A methionine on an exposed loop marks this site on a glutaredoxin family protein, with polar loop residues and a partly charged, partly hydrophobic helix nearby. The binder was a 74-residue minibinder that approached it with two helices. Nothing was tested at the bench: all structures and all effects on binding were computed predictions.

Target sequence: MVMIEIYTQNQCPPCTYVKQYFKDKNIPFVEKNIQQNQQYKIEMIDYNAMSTPLIKINESLIYQVDIDEIERILKREHYV

Starting binder sequence: NNLSPRERREAELIAKIKPLMAEALDLLGYVNEMRAEFSGKSKAEQDRILAPVTRKIETLRAKASVLAAEAAAL

In silico complex, binder last:
Amino acid sequence: MVMIEIYTQNQCPPCTYVKQYFKDKNIPFVEKNIQQNQQYKIEMIDYNAMSTPLIKINESLIYQVDIDEIERILKREHYV
Amino acid sequence: NNLSPRERREAELIAKIKPLMAEALDLLGYVNEMRAEFSGKSKAEQDRILAPVTRKIETLRAKASVLAAEAAAL
């Protein structure tokens, strides 16, 4: 099973872009808006992420919108 | 619970890093909101208005990075 989590902030164009990317491909994800829940901000800090979005695919962390890396990881996890 | 001197120093560094990163993320959220409110202005104009805040974010990130490097060297 593949779990996709996206840590976001309000008014974040790259966050909007990556959420739309997953929606267009019909790939479910959980949005973790750090302004709506302090625990999500704590998680980002623990992952050493200094900006949104932070994209987590299973145990892999992607620290910026990098579609090639996202697709590489999705193929590795057999999500295709 | 009894930390070695190295473990104690690492914990002290992490305790300093966390608030810096938290403030940087909060300020980034503020910048995002302000850019949306300034959508009628050019990007160059937005950058000029927000420069004090974006500079503060850069300073916080740099301070956190120095402390992280110190922790990694322990």

At the start, that methionine, target Met50, lay against binder Met21 and Arg61, and the arginine also hydrogen bonded to its backbone. Along the binder's first helix, Lys18 and Asp26 formed salt bridges with target Asp46 and Lys41, respectively. Binder Leu25 sat among target Ile34, Lys41, Met44 and Ser51, while binder Asn32 and Ala36 met target Gln11. Every mutation below was made in the binder, and each mutant was compared with the template, meaning the best design up to that point.

## Mutant 1: A22S, T59I, R61I

Together, A22S, T59I and R61I ranked far worse than the starting design. Binder Ala22, on the first helix, had grazed target Lys41 and Ile45. On the second helix, Thr59 had made no lasting contact, while Arg61 had held target Met50. The mutant could not be placed reliably on the target, so its contacts were unknown, and no single mutation could be blamed.

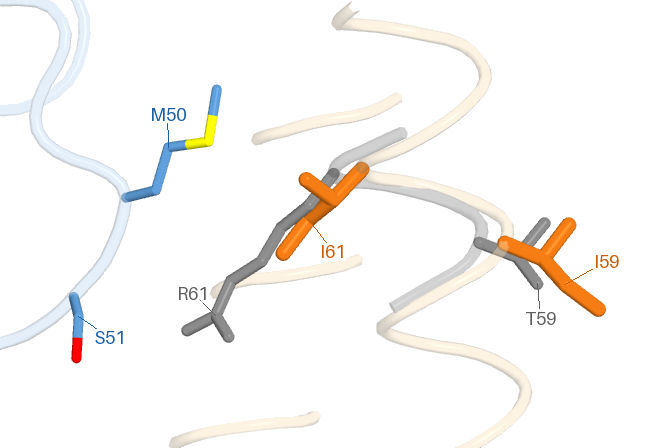
R61I and T59I laid onto the earlier design's pose, with old side chains in gray, new ones in orange, and target Met50 and Ser51 in blue. Only one of the repeated predictions is pictured each time, with dashes for its possible hydrogen bonds; the text follows the consensus of the predictions, so the two can differ.

## Mutant 2: A68L

A68L ranked far better and became the template. Alanine at this second-helix position had no stable contact with the target, whereas leucine rested against target Asn48. The longer side chain probably bridged a gap, giving the second helix another foothold on the loop that carries target Met50.

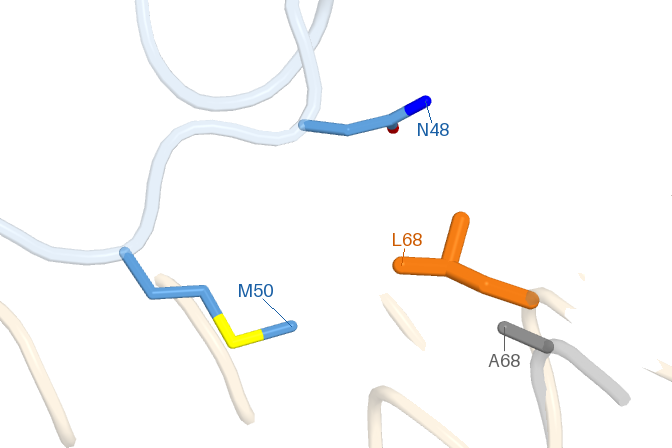
A68L beside target Asn48 and Met50.

## Mutant 3: E33N

The calculation disfavored E33N, and the template was retained. Glu33, on the binder's first helix, had leaned on target Gln11, but asparagine only brushed target Asn10 and Gln11. Being one carbon shorter, it may have lacked the reach to lie along the glutamine, although the lost charge could also have mattered.

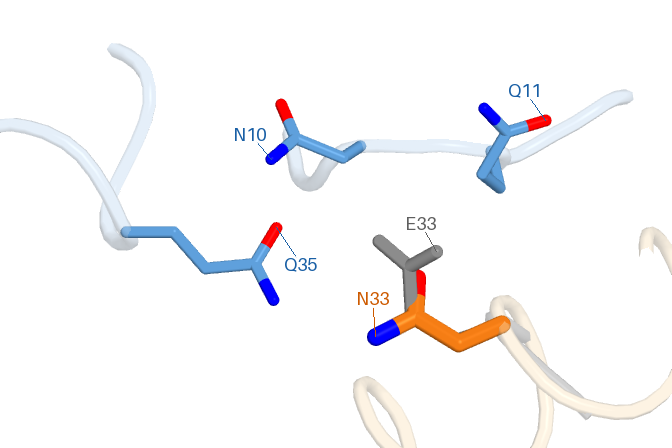
E33N with target Asn10, Gln11 and Gln35.

## Mutant 4: A22K

With A22K, the design ranked far worse. The small alanine had sat at the edge of contact with target Lys41 and Ile45, and no dependable pose emerged for the lysine mutant. A long side chain may have crowded this spot, and a positive charge would be expected to repel the target's lysine.

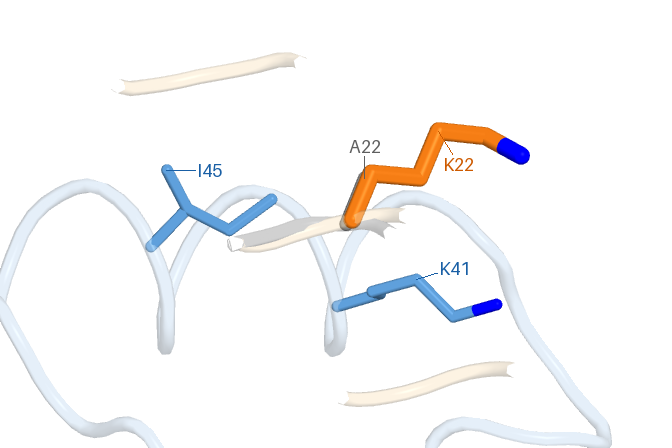
A22K near target Lys41 and Ile45.

## Mutant 5: E10I, A22S, A71R

The combination of E10I, A22S and A71R ranked better, and all three were carried forward. Binder Ser22 formed a hydrogen bond to target Lys41, which alanine had only skimmed. On the second helix, Arg71 lightly touched target Asn48 where alanine had made no steady contact, and binder position 10 stayed out of the interface. A small hydroxyl beside the lysine was a plausible source of the gain, but the serine was never tested alone.

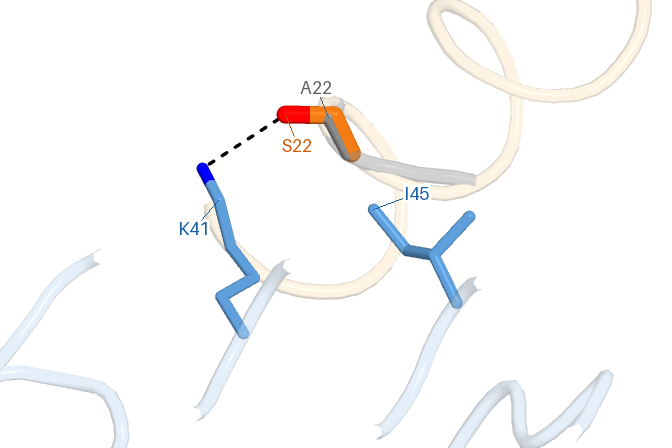
A22S with target Lys41 and Ile45.

## Mutant 6: S22E, R35L, R61L

S22E, R35L and R61L were strongly disfavored as a set. They removed the binder serine that bonded to target Lys41 and the arginine that bonded to the backbone of target Met50; binder Arg35 had no regular partner on the target. Glutamate might have seemed a natural match for the lysine, but the predicted complex was too uncertain to show whether they paired or which mutation did the harm.

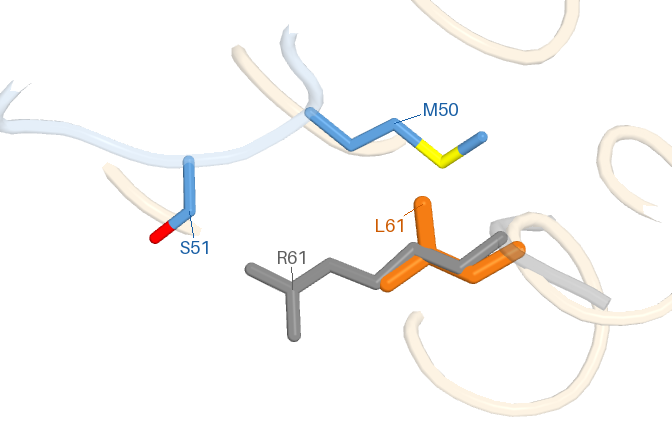
R61L laid onto the earlier design's pose, beside target Met50 and Ser51.

## Mutant 7: M21I

M21I was favored by the calculation and entered the template. In the first helix, methionine had touched target Ile45, Asn48, Ala49 and Met50. Isoleucine kept all of these except Ala49, and binder Leu25 lost its contact with target Lys41. Since the gain came without new partners, the compact, less flexible side chain may simply have fitted better between the target's helix and loop.

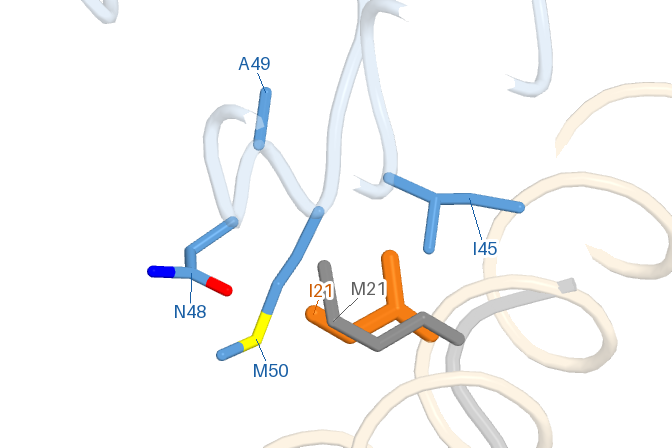
M21I among target Ile45, Asn48, Ala49 and Met50.

## Mutant 8: L28F, G29Y, L68Y

The aromatic mutations L28F, G29Y and L68Y together ranked far worse. Locally, the interface grew: binder Phe28 added target Thr52 to the existing Ser51 contact, and binder Tyr68 stayed on target Asn48. Where glycine had hardly reached target Gln9 and Gln35, binder Tyr29 lay against both and against Asn10, with a hydrogen bond to Gln35.

Elsewhere, binder Leu25 traded target Ile34 for Lys41, and binder Asn32 gained a bond to the backbone of target Gln11. Binder Ala36 left that glutamine, and binder Arg61 lost its bond to target Met50. The rings may have shifted the binder's seating, though their separate effects were unresolved.

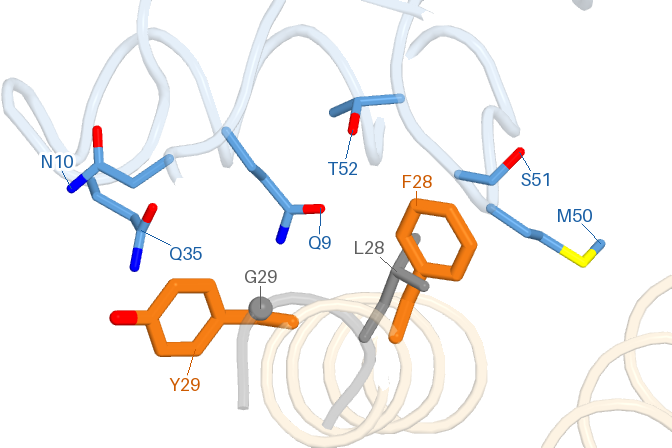
L28F and G29Y with target Gln9, Asn10, Gln35, Met50, Ser51 and Thr52.

## Mutant 9: L28Q, E58D, R61K

L28Q, E58D and R61K left the ranking about the same and were not adopted. Binder Gln28 gave up leucine's contact with target Ser51 for a faint one with Gln9, and binder position 58 remained off the interface. Binder Lys61 still lay along target Met50 but lacked arginine's backbone hydrogen bond. That bond appeared dispensable, unless the mutations offset one another.

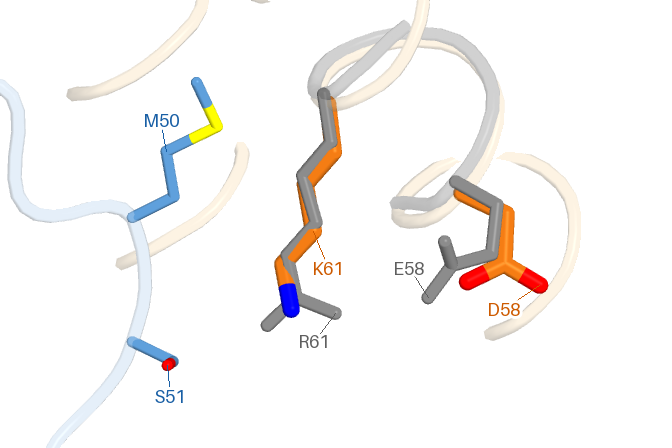
R61K and E58D with target Met50 and Ser51.

## Mutant 10: F38M

F38M made no real difference to the ranking, and the template kept its phenylalanine. Neither side chain at this first-helix position engaged the target steadily, so exchanging one hydrophobic residue for another probably left the interface undisturbed.

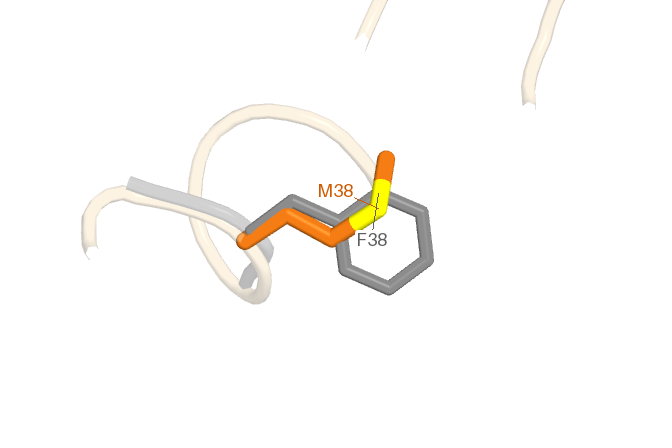
F38M, with no target residue close enough to be drawn.

## Mutant 11: R61I

On its own, R61I ranked about level with the template, which stayed unchanged. Isoleucine could not reproduce the hydrogen bond to the backbone of target Met50, but it preserved the packing against that residue. This suggested that nonpolar contact mattered more here than arginine's charged tip. It also made R61I a less obvious cause of the first mutant's result, although the template had changed since then.

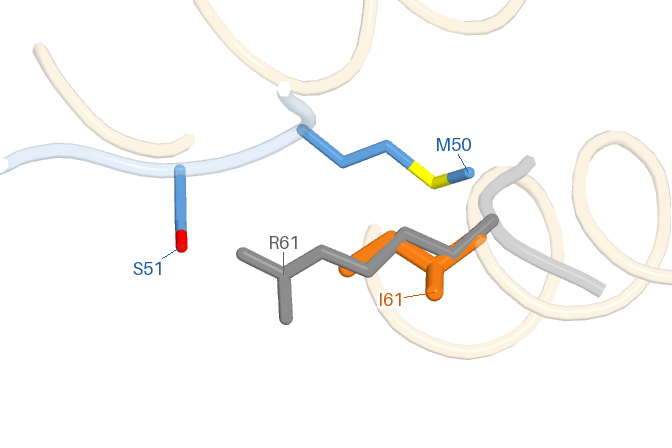
R61I beside target Met50 and Ser51.

## Mutant 12: D26T

The calculation neither favored nor disfavored D26T, so aspartate stayed. The first-helix salt bridge to target Lys41 became a hydrogen bond from threonine. That lysine also gained a bond to the backbone of binder Ser22 and a contact with binder Leu25, which may have made up for the missing charge pair.

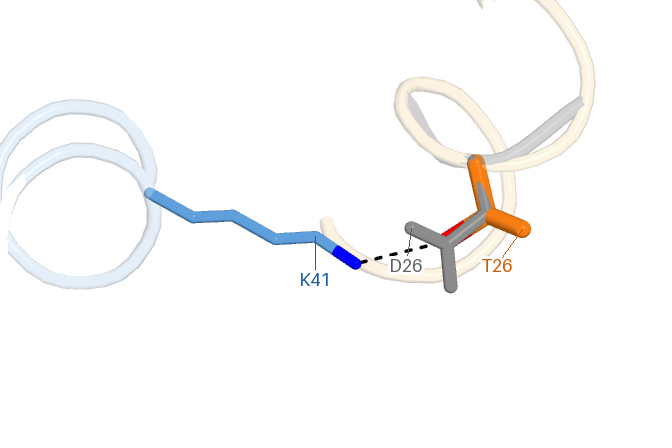
D26T next to target Lys41.

## Mutant 13: I21F

I21F ranked far worse than the template. Phenylalanine met the same target residues as isoleucine, namely Ile45, Asn48 and Met50, so the contacts alone did not explain the drop. A broad, rigid ring may have been a poor shape for a space that suited a smaller branched side chain.

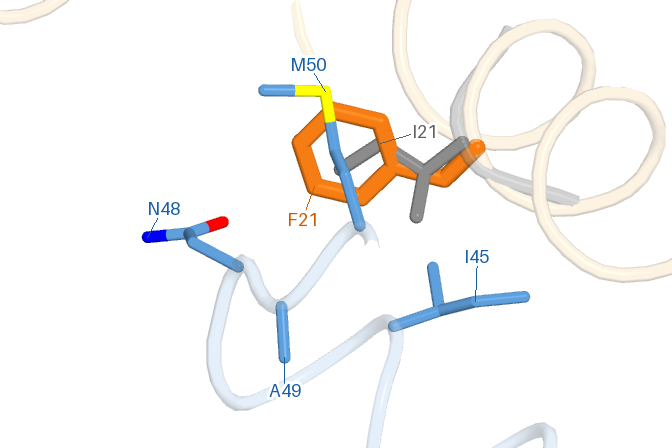
I21F among target Ile45, Asn48, Ala49 and Met50.

## Mutant 14: N32L

The ranking was essentially unchanged by N32L, which was not carried forward. Binder Asn32 had rested on target Gln11, and leucine spread across target Gln9, Gln11 and Cys12. The wider contact brought no predicted benefit, perhaps because this largely polar loop offered little reward for hydrophobic cover.

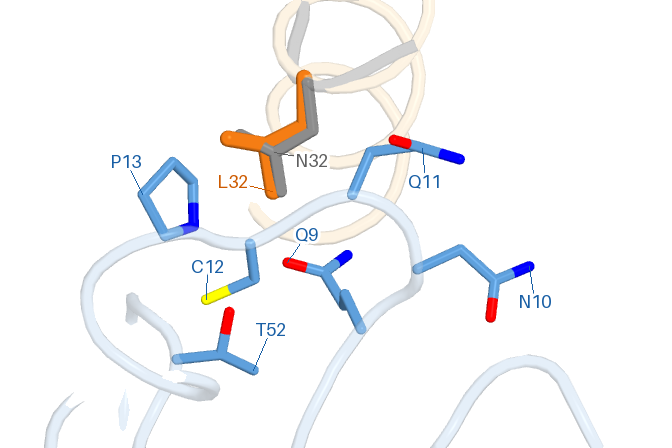
N32L with target Gln9, Asn10, Gln11, Cys12, Pro13 and Thr52.

## Mutant 15: R61L

R61L alone was strongly disfavored by the calculation. Leucine still touched target Met50, without arginine's hydrogen bond, but binder Ile21, Leu25 and Ala64 all lost the contacts they had with that methionine in the template. Isoleucine had given up the same bond at no evident cost, so shape was the likelier cause. Leucine branches farther from the backbone and may have nudged the methionine away from its other partners.

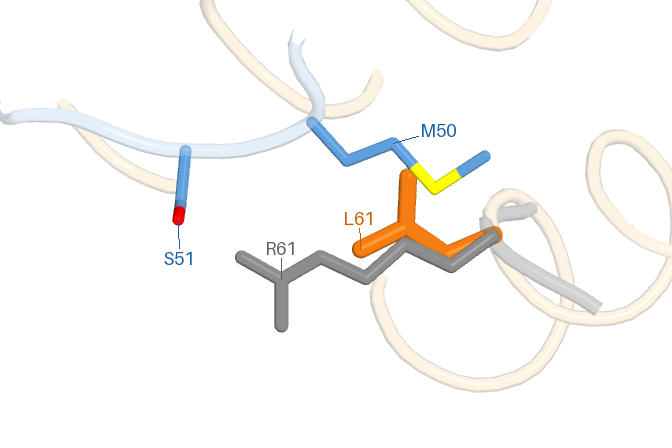
R61L beside target Met50 and Ser51.

## Mutant 16: I21M, V31I, R61L

A mutant carrying I21M, V31I and R61L ranked far worse. Binder Met21 kept isoleucine's partners, position 31 stayed clear of the target, and Leu61 touched target Met50 without a hydrogen bond. Binder Leu25 and Ala64 again parted from that methionine, with Leu25 picking up target Lys41, and binder Lys18 lost its salt bridge to target Asp46. The pattern resembled that of R61L alone, though the other mutations may have contributed.

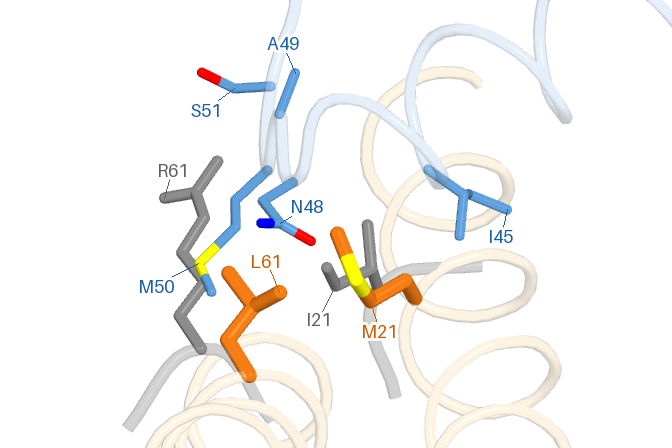
I21M and R61L with target Ile45, Asn48, Ala49, Met50 and Ser51.

## Mutant 17: L25F

The calculation heavily disfavored L25F. Binder Leu25 had occupied the middle of the interface, nestled among target Ile34, Met44, Met50 and Ser51 while its backbone hydrogen bonded to target Gln9. Phenylalanine yielded no trustworthy pose. The ring was probably too large for this hollow, although no reliable structure was available to show a clash.

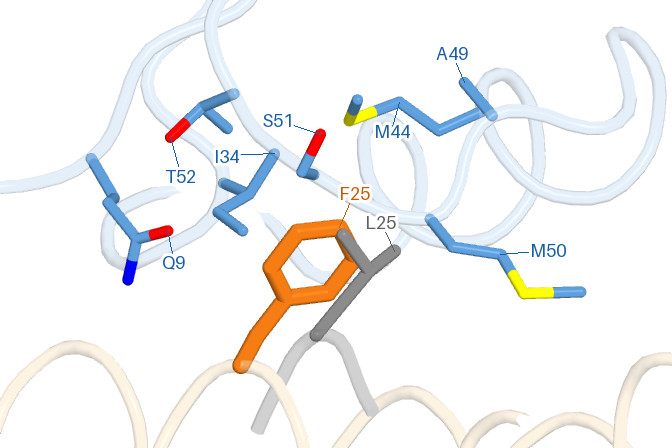
L25F with target Gln9, Ile34, Met44, Ala49, Met50, Ser51 and Thr52.

## Mutant 18: L28Q

Tested singly, L28Q ranked on a par with the template and was not retained. Leucine's packing against target Ser51 gave way to a glancing contact with target Gln9, while binder Asn32 gained a hydrogen bond to the backbone of target Asn10. Either the leucine contributed little or the new bond compensated for its loss.

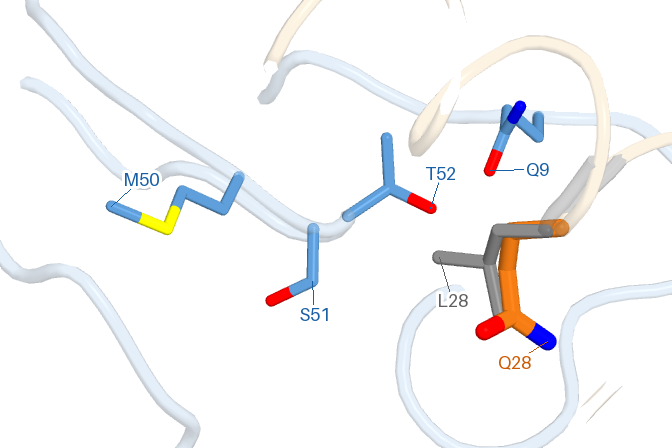
L28Q near target Gln9, Met50, Ser51 and Thr52.

## The final design

The best design overall was mutant 7, which carried E10I, M21I, A22S, A68L and A71R. It ranked far better than the start, and its interface was predicted with confidence.

Final binder sequence: NNLSPRERRIAELIAKIKPLISEALDLLGYVNEMRAEFSGKSKAEQDRILAPVTRKIETLRAKASVLLAERAAL

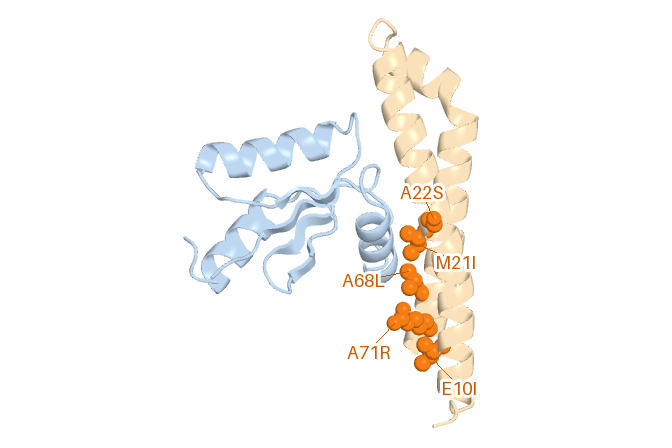
The whole final complex, with the target in pale blue, the binder in pale orange and the side chains that differ from the start as orange spheres.

## What the predictions favored

The predictions favored closely fitted aliphatic side chains around target Met50: isoleucine at binder position 21, also facing target Ile45 and Asn48, and leucine at 25, reaching target Ile34 and Met44. Leucine at binder position 68, against target Asn48, gave the largest gain traceable to one mutation. Binder position 61 appeared to need a side chain that met target Met50 without disturbing its other partners. Arginine and isoleucine both served, as did lysine within a combined mutant.

Around this core, the preferred design paired binder Lys18 with target Asp46 and offered target Lys41 a small serine at position 22 and an aspartate at 26, where threonine did about as well. The serine's benefit was seen only in combination, and binder Lys18 was never varied. Binder positions 28 and 32 accepted either leucine or an amide, while glutamate was preferred to asparagine at 33.

The calculation argued against phenylalanine at binder positions 21 and 25, lysine at 22, leucine at 61, and aromatic rings introduced together at 28, 29 and 68. Extra contact with the target's polar loops was no assurance of a better rank, and the designs it favored kept the snug packing around target Met50.